# Shaping a minibinder for a Fis family regulator

The target was a Fis family transcriptional regulator from Bacteriovoracales.

Target sequence: MKVLLVENDLNFTTVLKMEFEFNNIELYTYSDPKNALTLDENIDHIILDQKLGEYNGIDFIPNFKKKWPLARLVVLTGHGSITSTVDAVKKGADDYLIKPISFPLLLATIKGNRADIQNVLENEEMSLERKEREHIEFVLGQCDGNISKAAKILGLHRQSLQRKLKKYTPK

Starting binder: DVLSDALKYIPEVMEILKKDSNLSVEELEKFLKKAKKYLKALQDMDEDEKDYMTYRAIDVAEKIIVKVKVKLLEASQ

Computed backbone of the complex, before any changes:
């Protein structure tokens, strides 16, 4: 899966690069939409910021859709309006999201899976238990499912980790 | 500033780990020590200075530390 990000905020771009890397997703990044249109790759998904310095990214939607007609295109904005949303959709955007946006919601939205989007929205409420679960799952994934190895990284006894995993398993 | 410094270092560590280099235990311990230093610096920022990007940088730094720890465990087998 190849993703194109057009975004001029360096900190946001850097964090997204890392988050996509952790998910084994190939990300191409540009700050300038004209430079992004020179990319010689097959792109499956496009993340396009509305504010790109002096440009409105929405004005470039037709160019991106012409170059990559099968790519899903999601617009990101710091300020949403009914007018901007309608304009983006008329020009061919597949979705429109308002910053700040979590990485799970962004990823679900670019993939276009309505069930995943709904699940992320229903579960976006943060808690200590949810943060602990997410960290344990990440560590276990880095250890290829090896519970003993993950327990070592987490500083837990294996049985303590197994009890936590059983607690977090949905019915 | 603290956020910008961390966001310069963390991707560099990721690129080194990605190149599948035969890093020594000593090199990996050096990366771990420095990554922990950046994580602590982010966590110790005044709460008024932390924004949404600061908390995402903390999360990314924590994940890099996990990746280095996994590599250390593999190198120590």
């Amino acid at each position: 899966m190849k993703v194109l990000l057009v975004e001029n905020d360096l900190n946001f771009t850097t964090v997204l690069k890392m988050e996509f890397e952790f998910n084994n997703i190939e990300l191409y990044t540009y700050s300038d939409p004209k430079n992004a249109l020179t990319l010689d790759e097959n792109i499956d998904h496009i993340i396009l910021d509305q504010k790109l310095g002096e440009y409105n990214g929405i004005d470039f939607i037709p160019n991106f859709k012409k170059k990559w007609p099968l790519a899903r295109l999601v617009v990101l904005t710091g300020h949403g309006s009914i007018t901007s949303t309608v304009d983006a959709v008329k020009k061919g955007a597949d979705d429109y999201l308002i910053k700040p946006i979590s990485f799970p919601l962004l990823l679900a939205t670019i993939k276009g899976n309505r069930a995943d989007i709904q699940n992320v929205l229903e579960n976006e409420e943060m808690s200590l238990e949810r943060k602990e679960r997410e960290h344990i799952e990440f560590v276990l994934g880095q250890c290829d499912g090896n519970i003993s190895k993950a327990a070592k990284i987490l500083g837990l006894h294996r049985q303590s980790l197994q009890r936590k995993l059983k607690k977090y398993t949905p019915k | 500033d603290v956020l910008s410094d961390a966001l310069k270092y963390i991707p560099e560590v990721m690129e080194i780990l990605k190149k599948d280099s035969n890093l020594s235990v000593e090199e990996l311990e050096k990366f771990l020590k420095k990554a922990k230093k950046y994580l602590k610096a982010l966590q110790d920022m005044d709460e008024d200075e932390k924004d949404y990007m600061t908390y995402r940088a903390i999360d990314v730094a924590e994940k890099i530390i996990v990746k280095v720890k996994v590599k250390l465990l593999e190198a120590s087998q």

All structures and binding effects described here were computed, and none was measured.

## Facing the target's N-terminal region

Step 1 changed V to M at position 60, where the binder's third helix rested on the target's M18 and F22. This variant was predicted to bind more weakly than the reference, the best design so far, and was dropped. It could not be placed reliably on the target. Perhaps long, flexible methionine fitted less well than a compact, branched side chain.

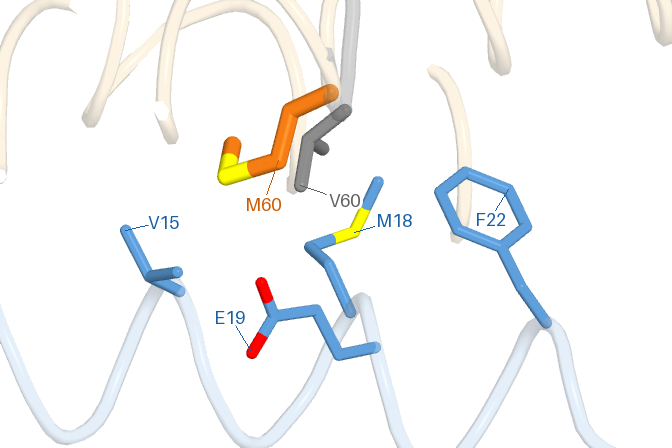
V to M at position 60 near the target's M18 and F22, with the old side chain gray, the new one orange and target residues blue. Throughout, dashed lines are the polar contacts of just the one model drawn; only those that persist from model to model count as bonds in the text.

Step 2 changed S to P at position 4, a first-helix residue that grazed the target's N11. The modelled association seemed to deteriorate, so serine stayed. Proline made no lasting contact, and it may have disturbed the helix or removed a potential hydrogen-bonding partner for N11.

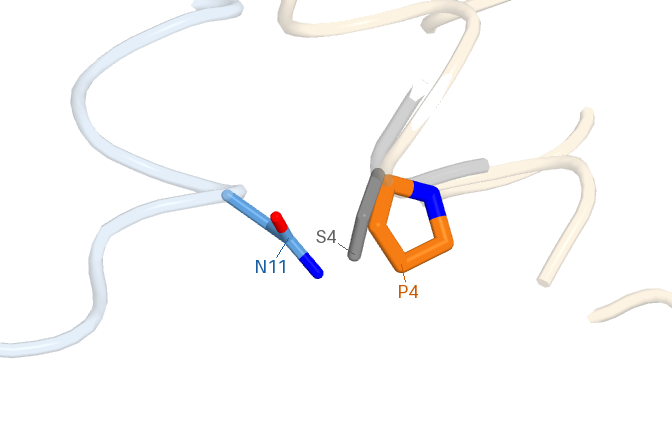
S to P at position 4, beside the target's N11.

Step 3 changed K to A at position 67, where lysine lay against the target's F22 and hydrogen-bonded to its Q142. Predicted binding moved downward. Alanine only brushed Q142, and the binder's V60 and K69 lost contacts too, although its Y52 gained one. Lysine probably mattered for both its greasy stem and its polar tip.

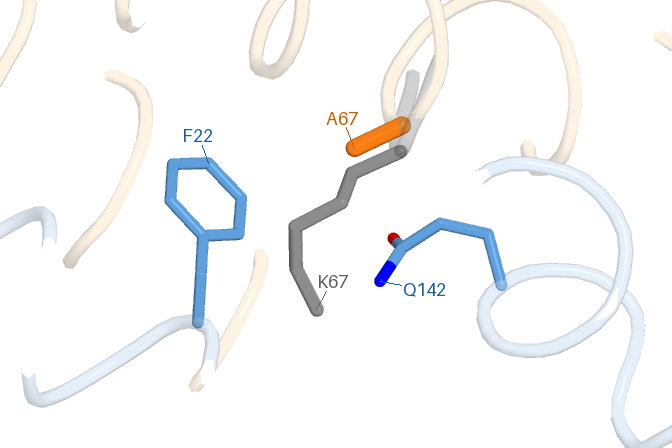
K to A at position 67, with the target's F22 and Q142.

## Along the binder's third helix

Step 4 combined R to K at position 56, K to Y at 69 and L to I at 73. R56 had formed a salt bridge with the target's E19 and a hydrogen bond to its I101 backbone, while K69 touched the target's I153 and L73 its K149 and K152. Set against the reference, the variant was a far weaker predicted binder, with no dependable pose. Lysine may have struggled to replace arginine's branched polar head, but no mutation was isolated.

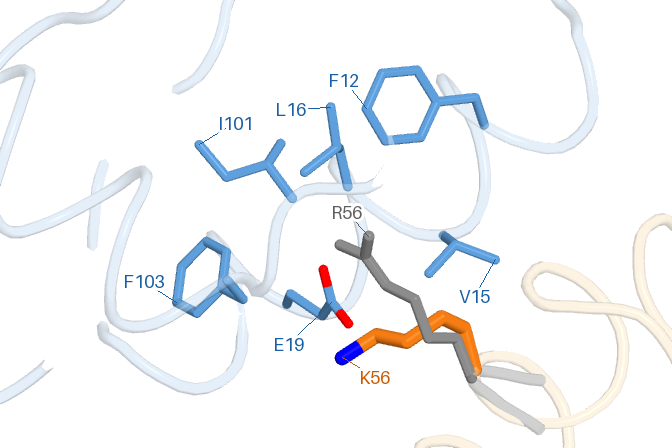
R to K at position 56, laid onto the earlier pose near the target's E19 and I101.

Step 5 changed K to R at position 63, which lay on the target's F22 and F138, and K to L at 67. The pair made a weaker binder in the model. R63 kept both aromatic neighbors, and the binder's P11 reached the target's T14. L67 touched Q142 but lost the hydrogen bond and F22, a possible cause that echoed step 3.

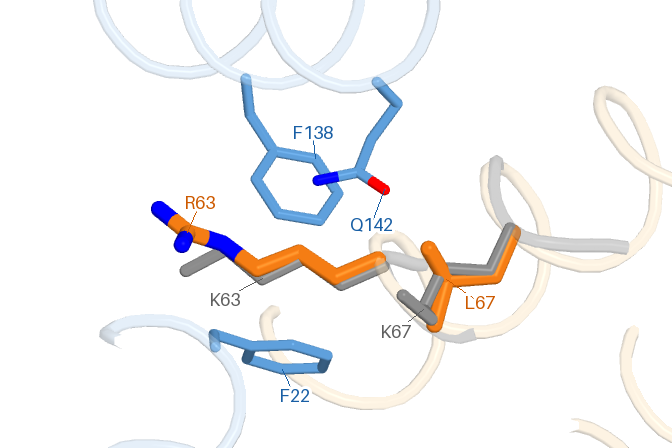
K to R at position 63 and K to L at 67, with the target's F22, F138 and Q142.

Step 6 changed L to K at position 73, against the target's K149 and K152, and E to D at 74, the salt-bridge partner of K149. The predicted association deteriorated sharply, leaving no trustworthy pose. A positive charge beside two target lysines and a shorter acid could each have hurt.

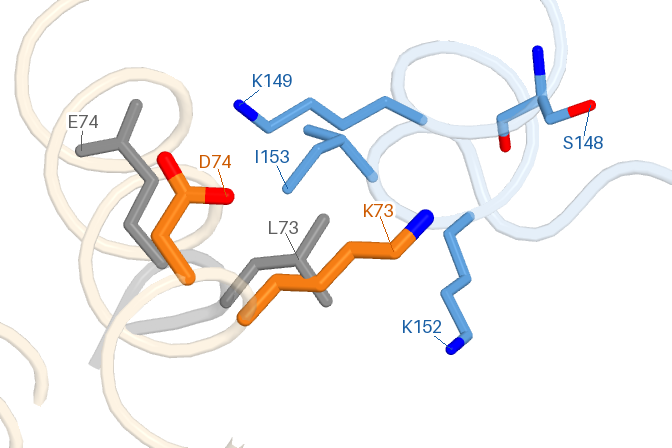
L to K at position 73 and E to D at 74, laid onto the earlier pose by the target's K149 and K152.

Step 7 changed V to A at position 70, which sat on the target's I153. Computed binding moved downward. A70 touched Q142 instead, and despite some gains elsewhere, the binder's M14 and I64 slipped off the target's M18. Alanine was probably too small to cover I153.

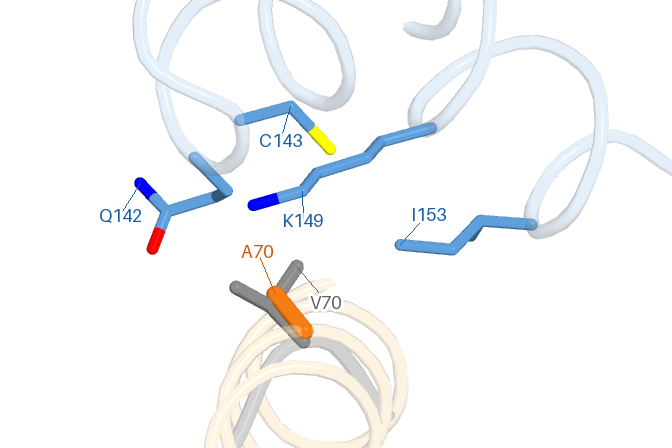
V to A at position 70, near the target's Q142 and I153.

Step 8 changed L to H at position 7, M to K at 53 and V to M at 66. On the target, L7 had touched N11, T14 and V15; M53 had touched N11, F12 and V15; and V66 had touched F138, V139 and Q142. The variant was predicted to bind far more weakly and had no reliable pose. Two polar replacements around V15 were plausible culprits, though the blame could not be divided.

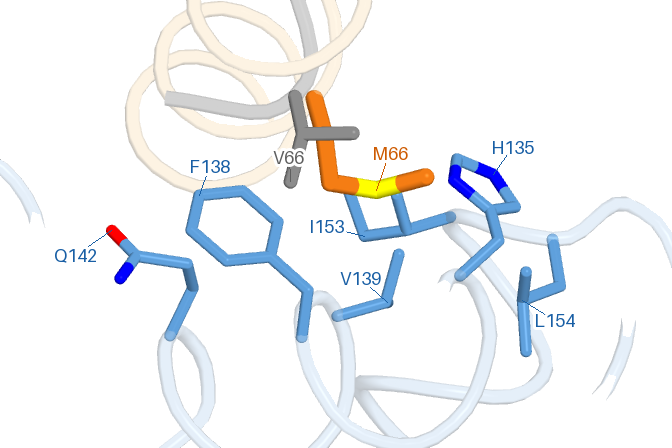
V to M at position 66, laid onto the earlier pose among the target's F138, V139 and Q142.

## The target's M18 and the flanking patches

Step 9 changed I to L at position 10, which just reached the target's M18, and L to Y at 73, against its K149 and K152. This variant was a stronger predicted binder and became the reference. L10 settled onto M18 as the binder's I64 left it, and Y73 kept both lysines. Either closer packing on M18 or a ring lying along the lysine stems could have helped.

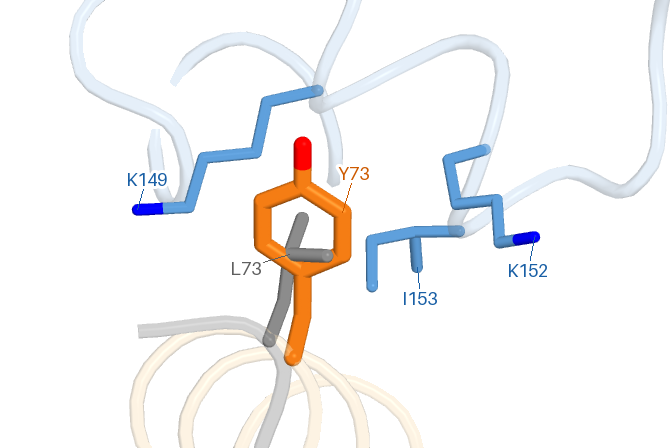
L to Y at position 73, with the target's K149, K152 and I153.

Step 10 changed V to N at position 60, over the target's M18 and F22. The modelled association deteriorated badly, and no convincing pose emerged. Asparagine is close to valine in size, so the likely problem was a polar amide on a greasy surface.

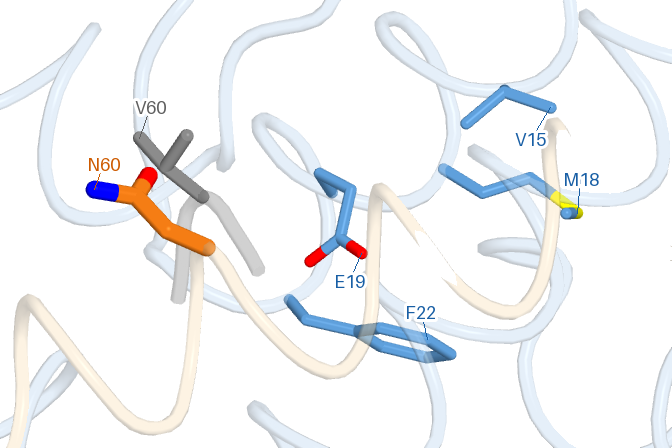
V to N at position 60, near the target's V15, M18, E19 and F22.

Step 11 changed Y to K at position 52, R to N at 56 and K to L at 63. In the current reference, Y52 lay on the target's P100 and I101 and hydrogen-bonded to the backbone of I101 and S102. R56 held the target's E19 and I101, and K63 its F22 and F138. Predicted binding moved steeply downward, with no secure pose. Removing both anchors on the target's loop may have been responsible.

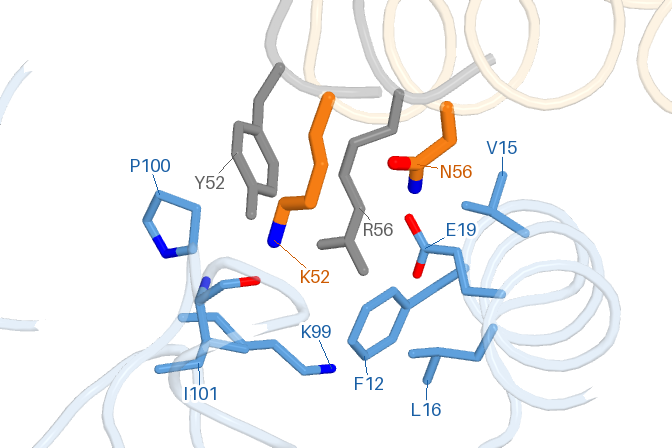
Y to K at position 52 and R to N at 56, laid onto the earlier pose near the target's E19, P100 and I101.

## Around the target's N11 and F12

Step 12 changed L to R at position 3, which had only skimmed the target's N11. The variant was a far weaker predicted binder than the reference and could not be placed with confidence. So faint a contact did not explain so large a loss.

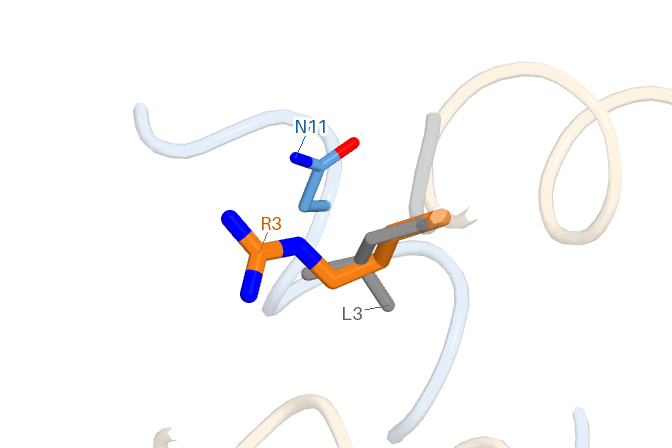
L to R at position 3, beside the target's N11.

Step 13 changed M to V at position 53, which touched the target's N11, F12 and V15. The model rated this a stronger binder, and it became the reference. V53 kept N11 and F12 but gave up V15. The binder's L3 now met the target's N11, Y52 met F12 while losing its hydrogen bond to I101, and R56 met F103. The smaller side chain may have let its neighbors move closer.

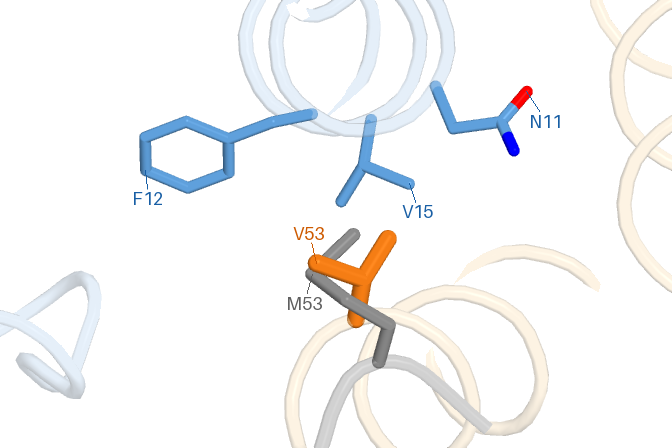
M to V at position 53, with the target's N11, F12 and V15.

Step 14 changed L to H at position 7, on the target's N11, T14 and V15, and L to A at 10, on its M18. The predicted association seemed to deteriorate. H7 gained a hydrogen bond to the N11 backbone but lost V15, A10 hardly reached M18, and other first-helix contacts shifted. New polar contacts apparently did not repay the lost hydrophobic packing.

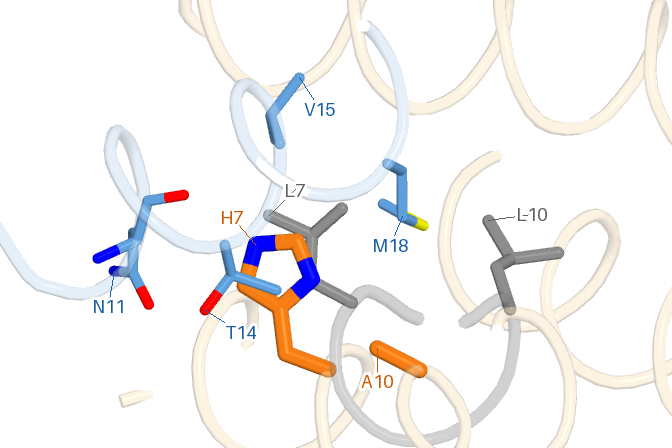
L to H at position 7 and L to A at 10, with the target's N11, T14, V15 and M18.

Step 15 changed V to W at position 53, by the target's N11 and F12, along with K to V at 69 and V to Y at 70, both on its I153. Computed binding fell a long way, and the pose became uncertain. Large rings in two places that had held valine may have crowded the interface.

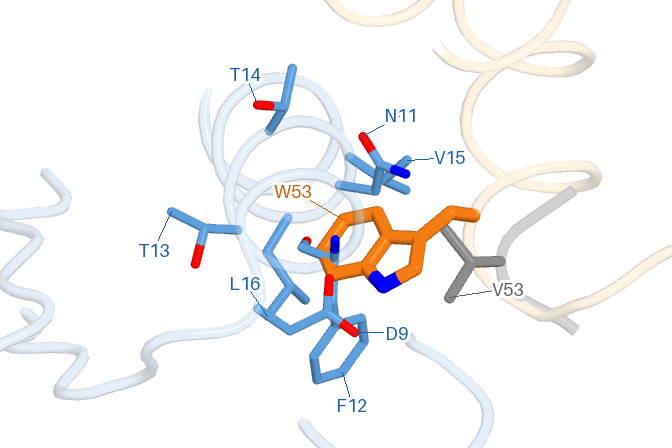
V to W at position 53, laid onto the earlier pose near the target's N11, F12 and V15.

## The target's V15, F22 and neighboring loop

Step 16 changed A to V at position 57, which grazed the target's V15, and K to M at 63, on its F22 and F138. The variant was predicted to be a much weaker binder. V57 pressed on V15 and M63 kept both rings, but the binder's L3, L7 and P11 each lost a contact. Extra bulk at 57 may have displaced the first helix, though the lost charge at 63 could also have mattered.

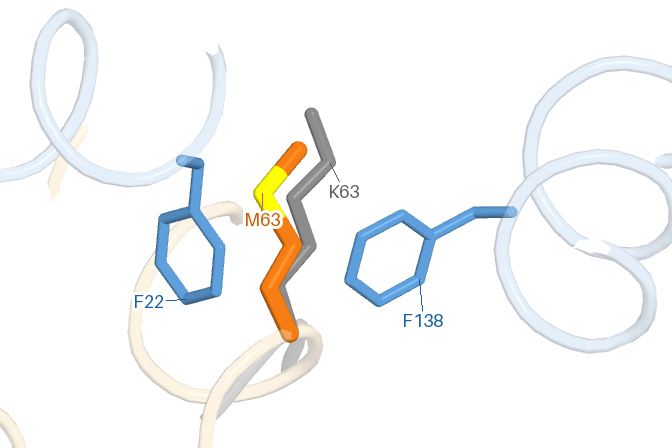
K to M at position 63, with the target's F22 and F138.

Step 17 changed Y to F at position 52, on the target's F12 and P100, and K to L at 69, on its I153. This variant also came out as a weaker predicted binder. Both residues kept their partners, and F52 added the target's K99. Each mutation removed a polar group, but the contacts offered no clear explanation.

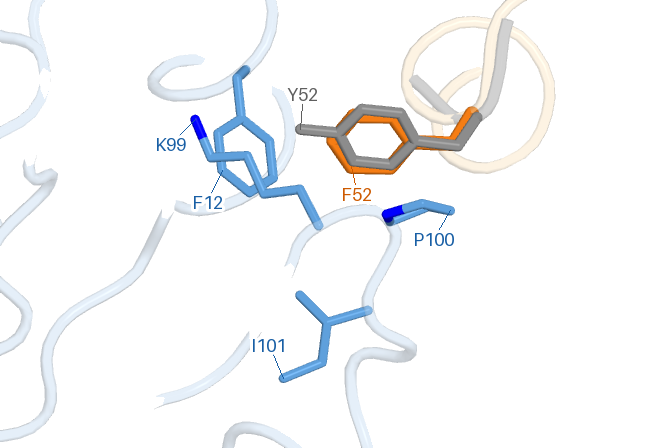
Y to F at position 52, near the target's F12, K99 and P100.

Step 18 changed P to Y at position 11, K to Q at 36 and V to I at 60. P11 had touched the target's T14 and M18, V60 its M18 and F22, and K36, in the second helix, had no lasting target contact. The modelled association seemed to improve, and all three were kept. Y11 added the target's K17, I60 added V15 and E19, and Q36 remained out of contact. Isoleucine offered more surface while keeping valine's branching, and losing proline may have steadied the first helix, but neither was tested alone.

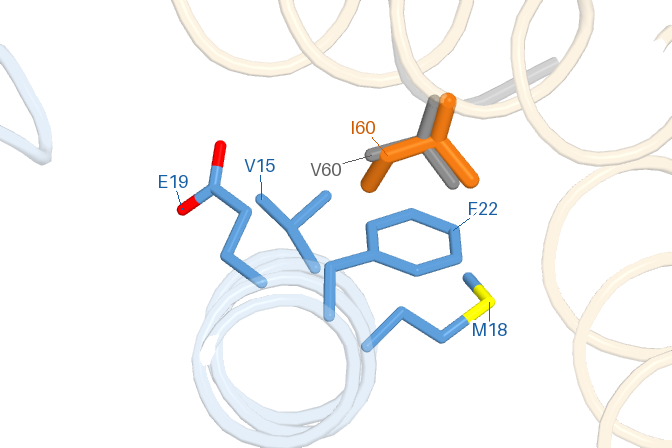
V to I at position 60, with the target's V15, M18, E19 and F22.

## What this target wants

The best design carried the mutations from steps 9, 13 and 18. It was predicted to bind far better than the starting binder, with a confidently modelled interface.

Final binder: DVLSDALKYLYEVMEILKKDSNLSVEELEKFLKKAQKYLKALQDMDEDEKDYVTYRAIDIAEKIIVKVKVKLYEASQ

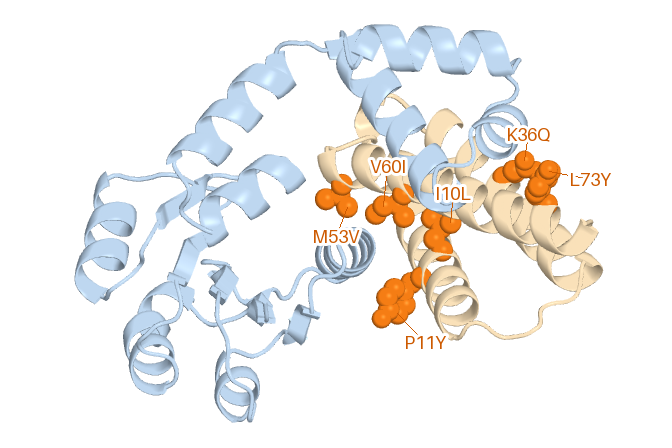
The final complex, with the target pale blue, the binder pale orange and side chains that differ from the start as orange spheres.

The predictions favored hydrophobic cover for the target's V15, M18 and F22, supplied by the binder's L7, L10, Y11, M14, I60 and I64. Position 60 did best with a compact, branched, nonpolar side chain, and poorly with methionine or asparagine. Near the target's N11 and F12, the model preferred valine to methionine at binder position 53 and favored keeping L3 and S4.

Along the third helix, the favored designs kept Y52 on the target's loop, R56 paired with E19, K67 bonded to Q142 and E74 paired with K149. The binder's K63, V66, K69 and V70 covered the surface running from the target's F138 to I153, and Y73 lay along its lysines. Of these, only K67 and V70 were tested singly, and both fared worse as alanine.

The predictions argued against polar groups on the greasy center and, more tentatively because the mutations came in groups, against extra bulk at binder positions 53, 57 and 70 or a positive charge facing the target's K149 and K152.